# Mutational analysis of a nanobody designed against an HPr domain-containing protein

The target was an HPr domain-containing protein from Leptotrichiaceae, represented by this sequence: MVSKSLTFNGPQGMHARPAGALVKKAKEFESKIELVYNGNSFNAKAITKLLSAGIKSGAEITVTADGPDEEKALESVSEFISNIVD

The binder began as the following nanobody (VHH): QWQLVESGGGLVQAGGSLRLSCTASGFTSRIGVMGWYRQTAGNEREWVAFITRRGEKVYADSVKGRFTISRDNAKNTVYLQMNSLKPEDTAVYYCAAYLAGESASSDDDPDYWGQGTPVTVSS

In the starting model, the site centred on the target helix spanning Ile47 to Ser52. Binder residues Val33 (CDR1), Trp47 (framework), Phe50, Thr52 and Val58 (CDR2), and Tyr98 (CDR3) lay against it. CDR2 also reached target His15 and Ala16, while CDR3 extended to the strand carrying target Asn40 and Asn43.

All structures were computed, and each mutation's effect was deduced from how a prediction model rated the interface, without experimental measurement. Residues were numbered sequentially along each chain, not by an antibody convention.

## 1. Candidate p.Ala104Pro

The mutation p.Ala104Pro was predicted to be neutral. Alanine and proline at this CDR3 position both only grazed target Lys49, so a more rigid residue apparently had little to offer. The starting design was retained.

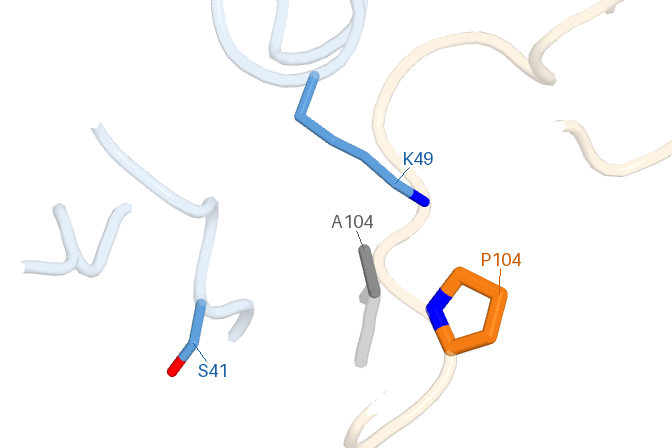
The mutation p.Ala104Pro, with the old side chain gray, the new one orange, and target Ser41 and Lys49 blue. Each close-up shows one of several predicted models, with close polar atoms joined by dashes; only those that persist from model to model count as bonds in the text.

## 2. Candidate p.Thr52Ile, p.Ser103Asp

Combining p.Thr52Ile with p.Ser103Asp decreased predicted affinity. Binder Thr52 had rested against target Leu51, and Ser103 in CDR3 against target Asn40, but the candidate could not be placed reliably. Either the bulkier branched side chain or the new charge may have been responsible, and neither was kept.

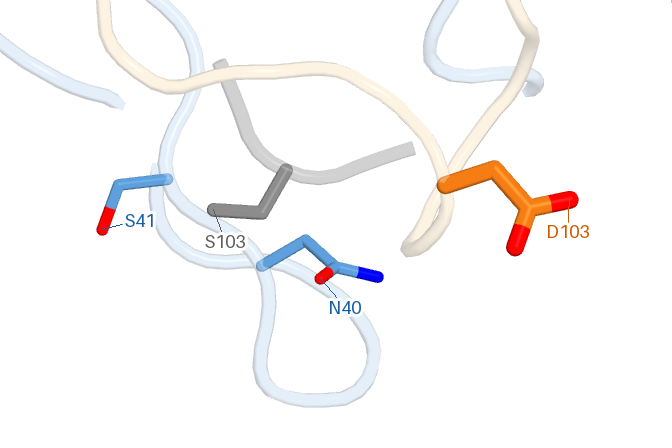
The mutation p.Ser103Asp beside target Asn40 and Ser41, superimposed on the earlier design's pose.

## 3. Candidate p.Phe50Glu, p.Glu102Leu

Predicted affinity was far lower with p.Phe50Glu and p.Glu102Leu. Binder Phe50 had packed against target Thr48, whereas Glu102 in CDR3 scarcely reached target Phe42. No dependable binding geometry emerged. Replacing an interfacial aromatic ring with a carboxylate, which is costly to remove from water, seemed the likelier cause, although it was not tested alone.

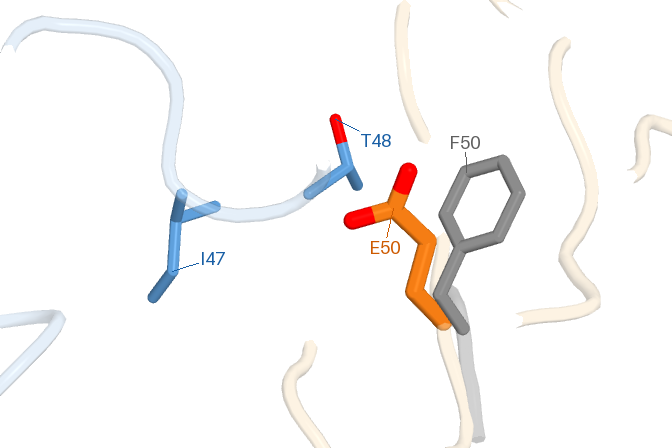
The mutation p.Phe50Glu near target Ile47 and Thr48, overlaid on the earlier design's pose.

## 4. Candidate p.Tyr98Gln, p.Pro110Ala

Together, the CDR3 mutations p.Tyr98Gln and p.Pro110Ala increased predicted affinity. Binder Gln98 gave up the tyrosine's hydrogen bond to target Thr48, but still packed against Thr48 and Lys49 and now reached Ser52. Binder Ala110 met target Thr48, where proline had made no consistent contact.

Elsewhere, framework Asp61 formed a salt bridge with target Lys24, binder Phe50 gained target Ile47, and binder Val33 shifted from target Ser52 to Thr48. Binder Glu56 and Val58 lost their respective links to target His15 and Leu51. The smaller residues may have let the nanobody settle differently on the helix. Both were carried forward.

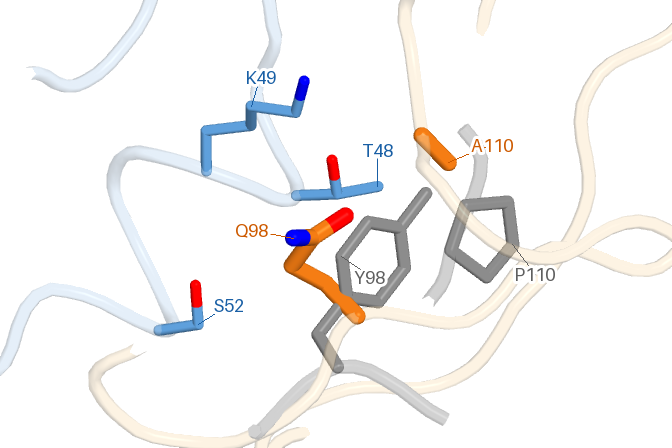
The mutations p.Tyr98Gln and p.Pro110Ala with target Thr48, Lys49 and Ser52.

## 5. Candidate p.Asp109Gly, p.Asp111Arg

Relative to candidate 4, p.Asp109Gly with p.Asp111Arg was predicted to be strongly deleterious. In CDR3, the Asp109 backbone had hydrogen-bonded to target Thr48, and Asp111 had formed a salt bridge with target Lys49. The new complex was too uncertain to interpret, but arginine could have repelled the lysine, and glycine could have loosened the loop.

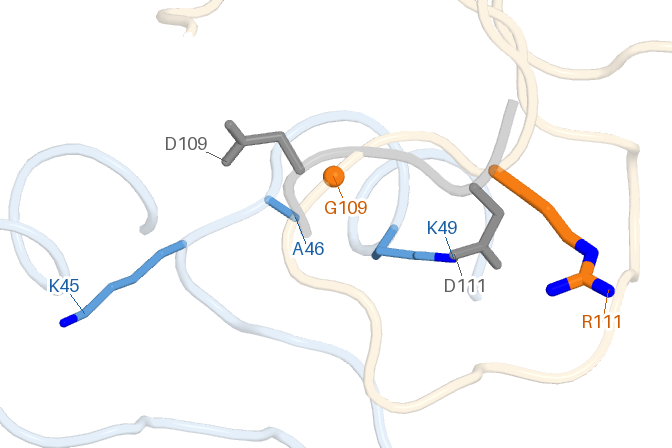
The mutations p.Asp109Gly and p.Asp111Arg with target Lys45, Ala46 and Lys49.

## 6. Candidate p.Ser29Phe, p.Gln98Asn

The pair p.Ser29Phe and p.Gln98Asn was expected to hurt binding. Position 29 in CDR1 made no lasting target contact with either side chain. The shorter binder Asn98 hydrogen-bonded to target Ser52 but no longer packed against Lys49, which also lost a hydrogen bond to the binder's Asp108 backbone. Reduced engagement of that lysine was a possible explanation, and candidate 4 remained the best design so far.

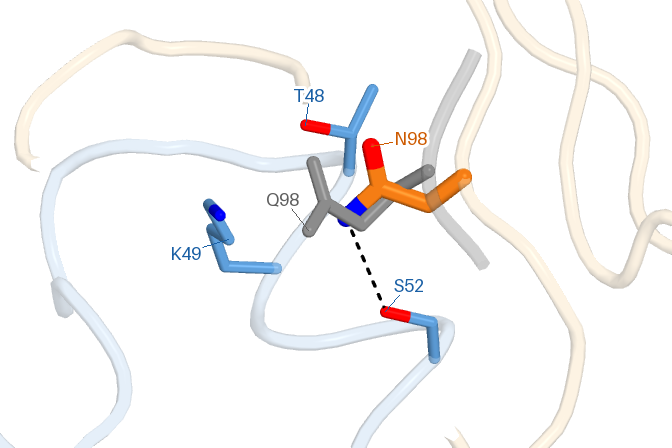
The mutation p.Gln98Asn beside target Thr48, Lys49 and Ser52.

## 7. Candidate p.Asp111Trp

With p.Asp111Trp alone, predicted affinity decreased sharply. The mutation removed the carboxylate that paired with target Lys49, and the nanobody had no convincing modelled orientation. Together with candidate 5, this suggested that binder position 111 needed a small acidic residue, although lost charge and added bulk could not be separated.

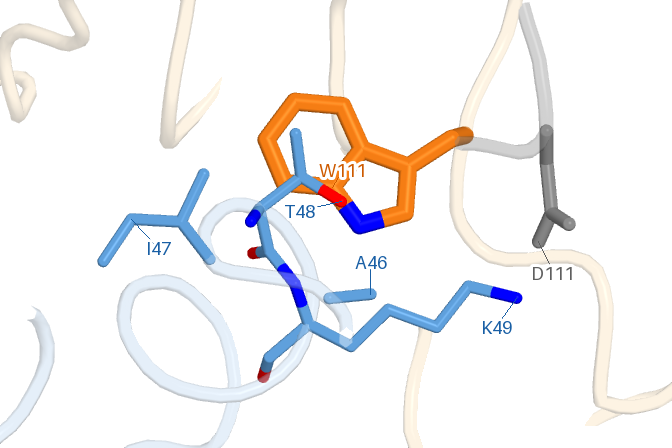
The mutation p.Asp111Trp, placed on the earlier design's pose, with target Ala46, Ile47, Thr48 and Lys49.

## 8. Candidate p.Asp107Tyr

The CDR3 mutation p.Asp107Tyr was predicted to be beneficial. Aspartate had made a salt bridge with target Lys32 and a backbone hydrogen bond to target Asn43. Tyrosine instead lay across target Lys32, Glu34 and Asn43, hydrogen-bonding to Asn43 and the Ile33 backbone. A broad ring with a polar tip apparently suited these strands well enough to outweigh losing both the salt bridge and the bond from binder Asp108 to target Lys49. This candidate became the best design so far.

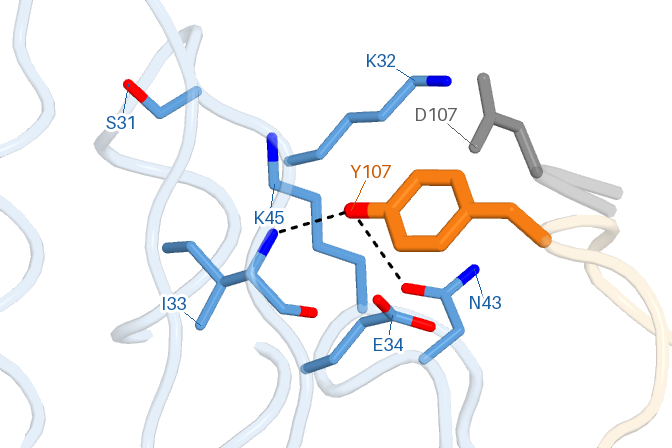
The mutation p.Asp107Tyr among target Ser31, Lys32, Ile33, Glu34, Asn43 and Lys45.

## 9. Candidate p.Glu102Ser, p.Ser106Tyr

Adding p.Glu102Ser and p.Ser106Tyr to CDR3 lowered predicted affinity. Binder position 102 still only brushed target Phe42. Binder Ser106 had bonded through its backbone to target Lys49, whereas Tyr106 bonded to target Asn43 and covered Lys32 and Glu34. Binder Tyr107 lost its contacts with target Lys32, Ile33 and Glu34. The tyrosines seemed to compete for one surface, and new contacts from binder Ser103 to target Phe42 and Lys49 did not appear to compensate.

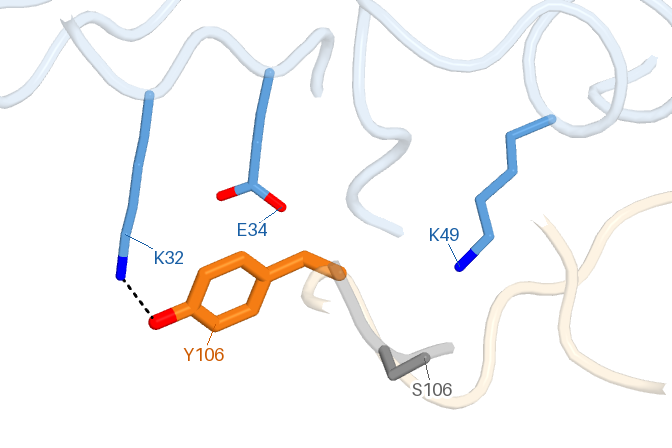
The mutation p.Ser106Tyr with target Lys32, Glu34 and Lys49.

## 10. Candidate p.Ser105Arg, p.Asp109Ser

Predicted affinity with p.Ser105Arg and p.Asp109Ser was much lower than for candidate 8. The contacts did not explain this. In CDR3, position 105 still lacked a stable partner, Ser109 preserved the backbone bond to target Thr48, and binder Ala104 and Asp108 even gained contacts. Both mutations made the loop less negative, which may have been unfavourable near the target's lysines.

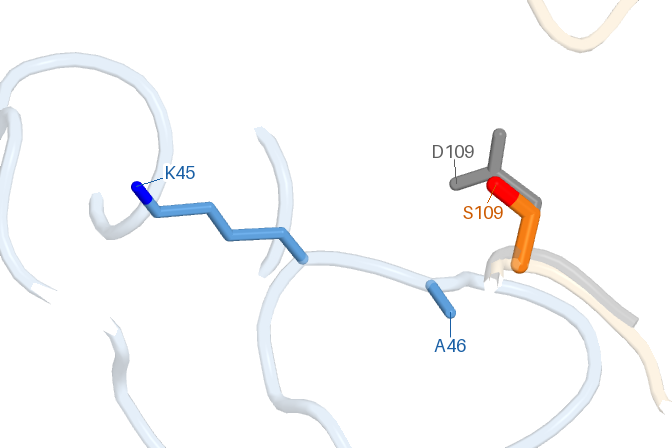
The mutation p.Asp109Ser near target Lys45 and Ala46.

## 11. Candidate p.Gly32Ala, p.Thr52Leu

The combination of p.Gly32Ala and p.Thr52Leu was expected to help binding. In CDR1, Ala32 touched target Ser52, where glycine had made no persistent contact. In CDR2, Leu52 packed against target Leu51, as threonine had. The added methyl group, the more hydrophobic pairing, or both may have improved the fit to the helix. The pair was carried forward.

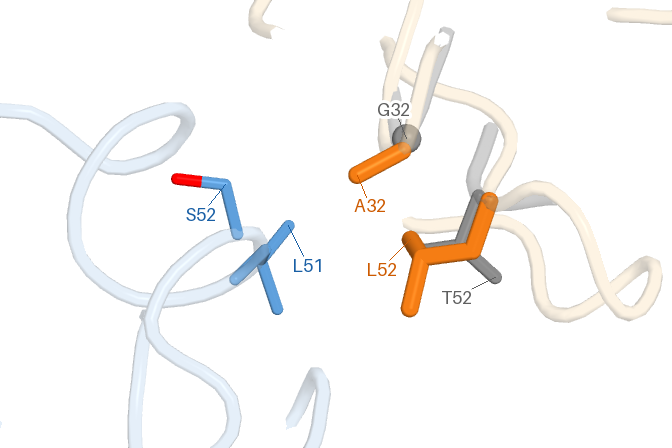
The mutations p.Thr52Leu and p.Gly32Ala with target Leu51 and Ser52.

## 12. Candidate p.Ser29Phe

Introduced alone into candidate 11, p.Ser29Phe greatly decreased predicted affinity. Neither side chain engaged the target consistently, but binder Ala32 lost target Ser52, and binder Val33 moved from target Thr48 to Ser52. The large ring may therefore have acted indirectly by rearranging CDR1.

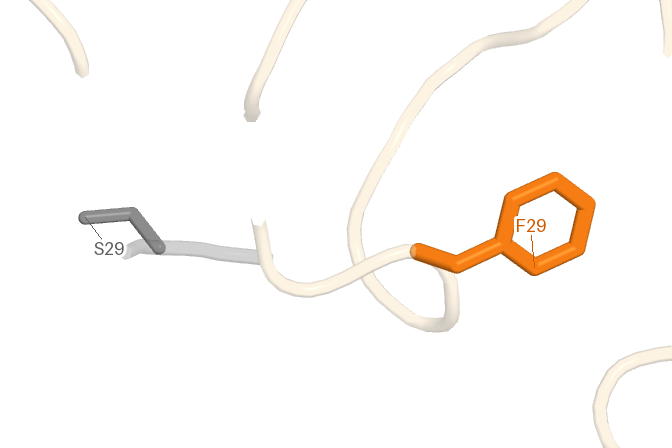
The mutation p.Ser29Phe, with the old binder overlaid on the new pose and no target residue near enough to draw.

## 13. Candidate p.Ala100Glu

Predicted affinity was essentially unchanged by p.Ala100Glu. Alanine in CDR3 had made only marginal contact with target Ser52, and glutamate found no steady partner, so its charge probably remained in solvent. Candidate 11 stayed the best design so far.

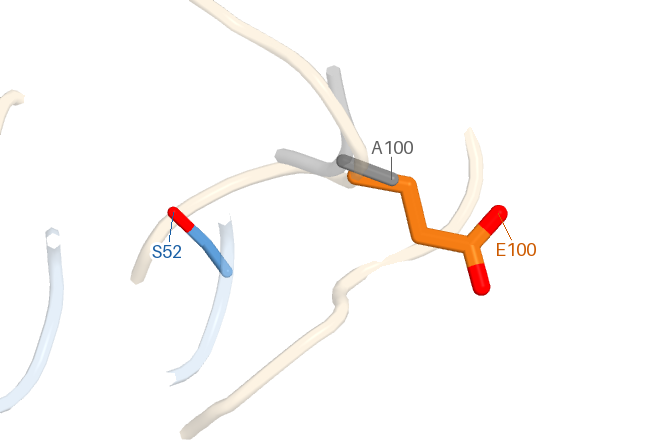
The mutation p.Ala100Glu near target Ser52.

## 14. Candidate p.Leu52Phe, p.Val58Leu

The CDR2 mutations p.Leu52Phe and p.Val58Leu were predicted to be highly deleterious together. Binder Phe52 still met target Leu51, and binder Leu58 added target Ile47 to valine's contact with Ala16. However, binder Glu56 lost its hydrogen bond to the target Ala16 backbone. Enlarging both side chains may have crowded CDR2 out of position.

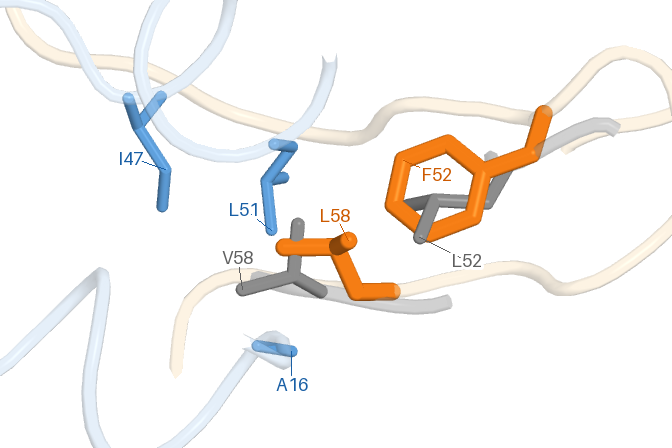
The mutations p.Val58Leu and p.Leu52Phe with target Ala16, Ile47 and Leu51.

## 15. Candidate p.Gln98Asn

On its own, p.Gln98Asn gave far lower predicted affinity than candidate 11. Asparagine gained hydrogen bonds to target Thr48 and Ser52 but lost glutamine's packing against Lys49 and Ser52. The binder's Ser106 backbone also lost its bond to target Lys49. As in candidate 6, reaching that lysine appeared to matter more than adding hydrogen bonds.

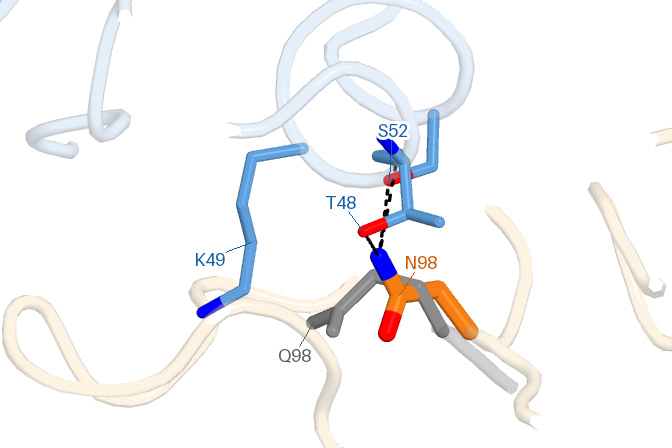
The mutation p.Gln98Asn with target Thr48, Lys49 and Ser52.

## 16. Candidate p.Glu56Phe, p.Ala110Ser

Pairing p.Glu56Phe with p.Ala110Ser was expected to hurt binding severely. Binder Glu56 had packed against target Ala16 and bonded to its backbone, while binder Ala110 had rested on target Thr48. The candidate's placement was unreliable, leaving the cause open. Phenylalanine could not supply that hydrogen bond, and serine brought a hydroxyl into a packing contact.

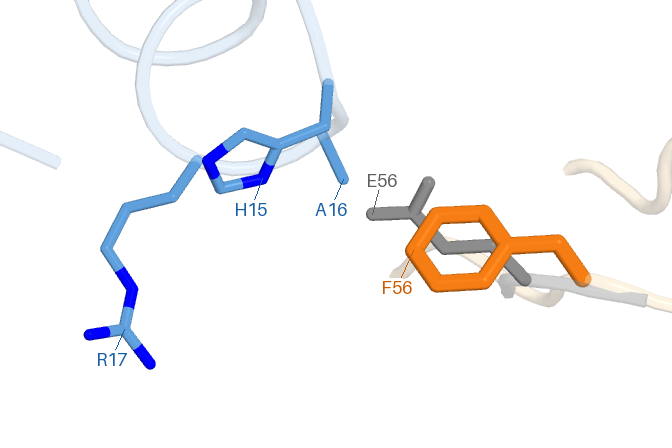
The mutation p.Glu56Phe near target His15, Ala16 and Arg17.

## The final design and the target's preferences

Candidate 11 was the best overall, with this sequence: QWQLVESGGGLVQAGGSLRLSCTASGFTSRIAVMGWYRQTAGNEREWVAFILRRGEKVYADSVKGRFTISRDNAKNTVYLQMNSLKPEDTAVYYCAAQLAGESASSYDDADYWGQGTPVTVSS

It carried p.Gly32Ala, p.Thr52Leu, p.Tyr98Gln, p.Asp107Tyr and p.Pro110Ala. Its predicted affinity was far higher than that of the starting design, although its interface was modelled with only moderate confidence.

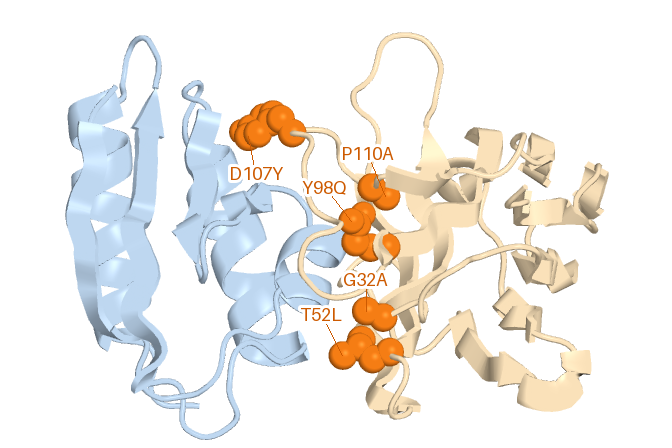
The final complex, with the target pale blue, the binder pale orange, and side chains differing from the start as orange spheres.

The predictions favoured a largely nonpolar surface against the target's Ile47 to Ser52 helix. The binder supplied aromatic Tyr37, Trp47 and Phe50, compact Ala32, Val33 and Ala110, and medium-sized Leu52, though none was tested singly. Target Lys49 was best served by an acidic binder residue at 111, the reach of glutamine at 98, and CDR3 backbone hydrogen bonds. The strands around target Lys32, Glu34 and Asn43 favoured a tyrosine at binder position 107. At the margins, acidic binder residues Glu56 and Asp61 engaged the target's Ala16 backbone and Lys24, respectively.

The predictions disfavoured shortening binder Gln98, replacing Asp111 with a bulky residue, or placing phenylalanine at 29. Paired mutations also argued, less directly, against a charge at 50, further bulk at 52 and 58, phenylalanine at 56, a second tyrosine at 106, and the loss of Asp109.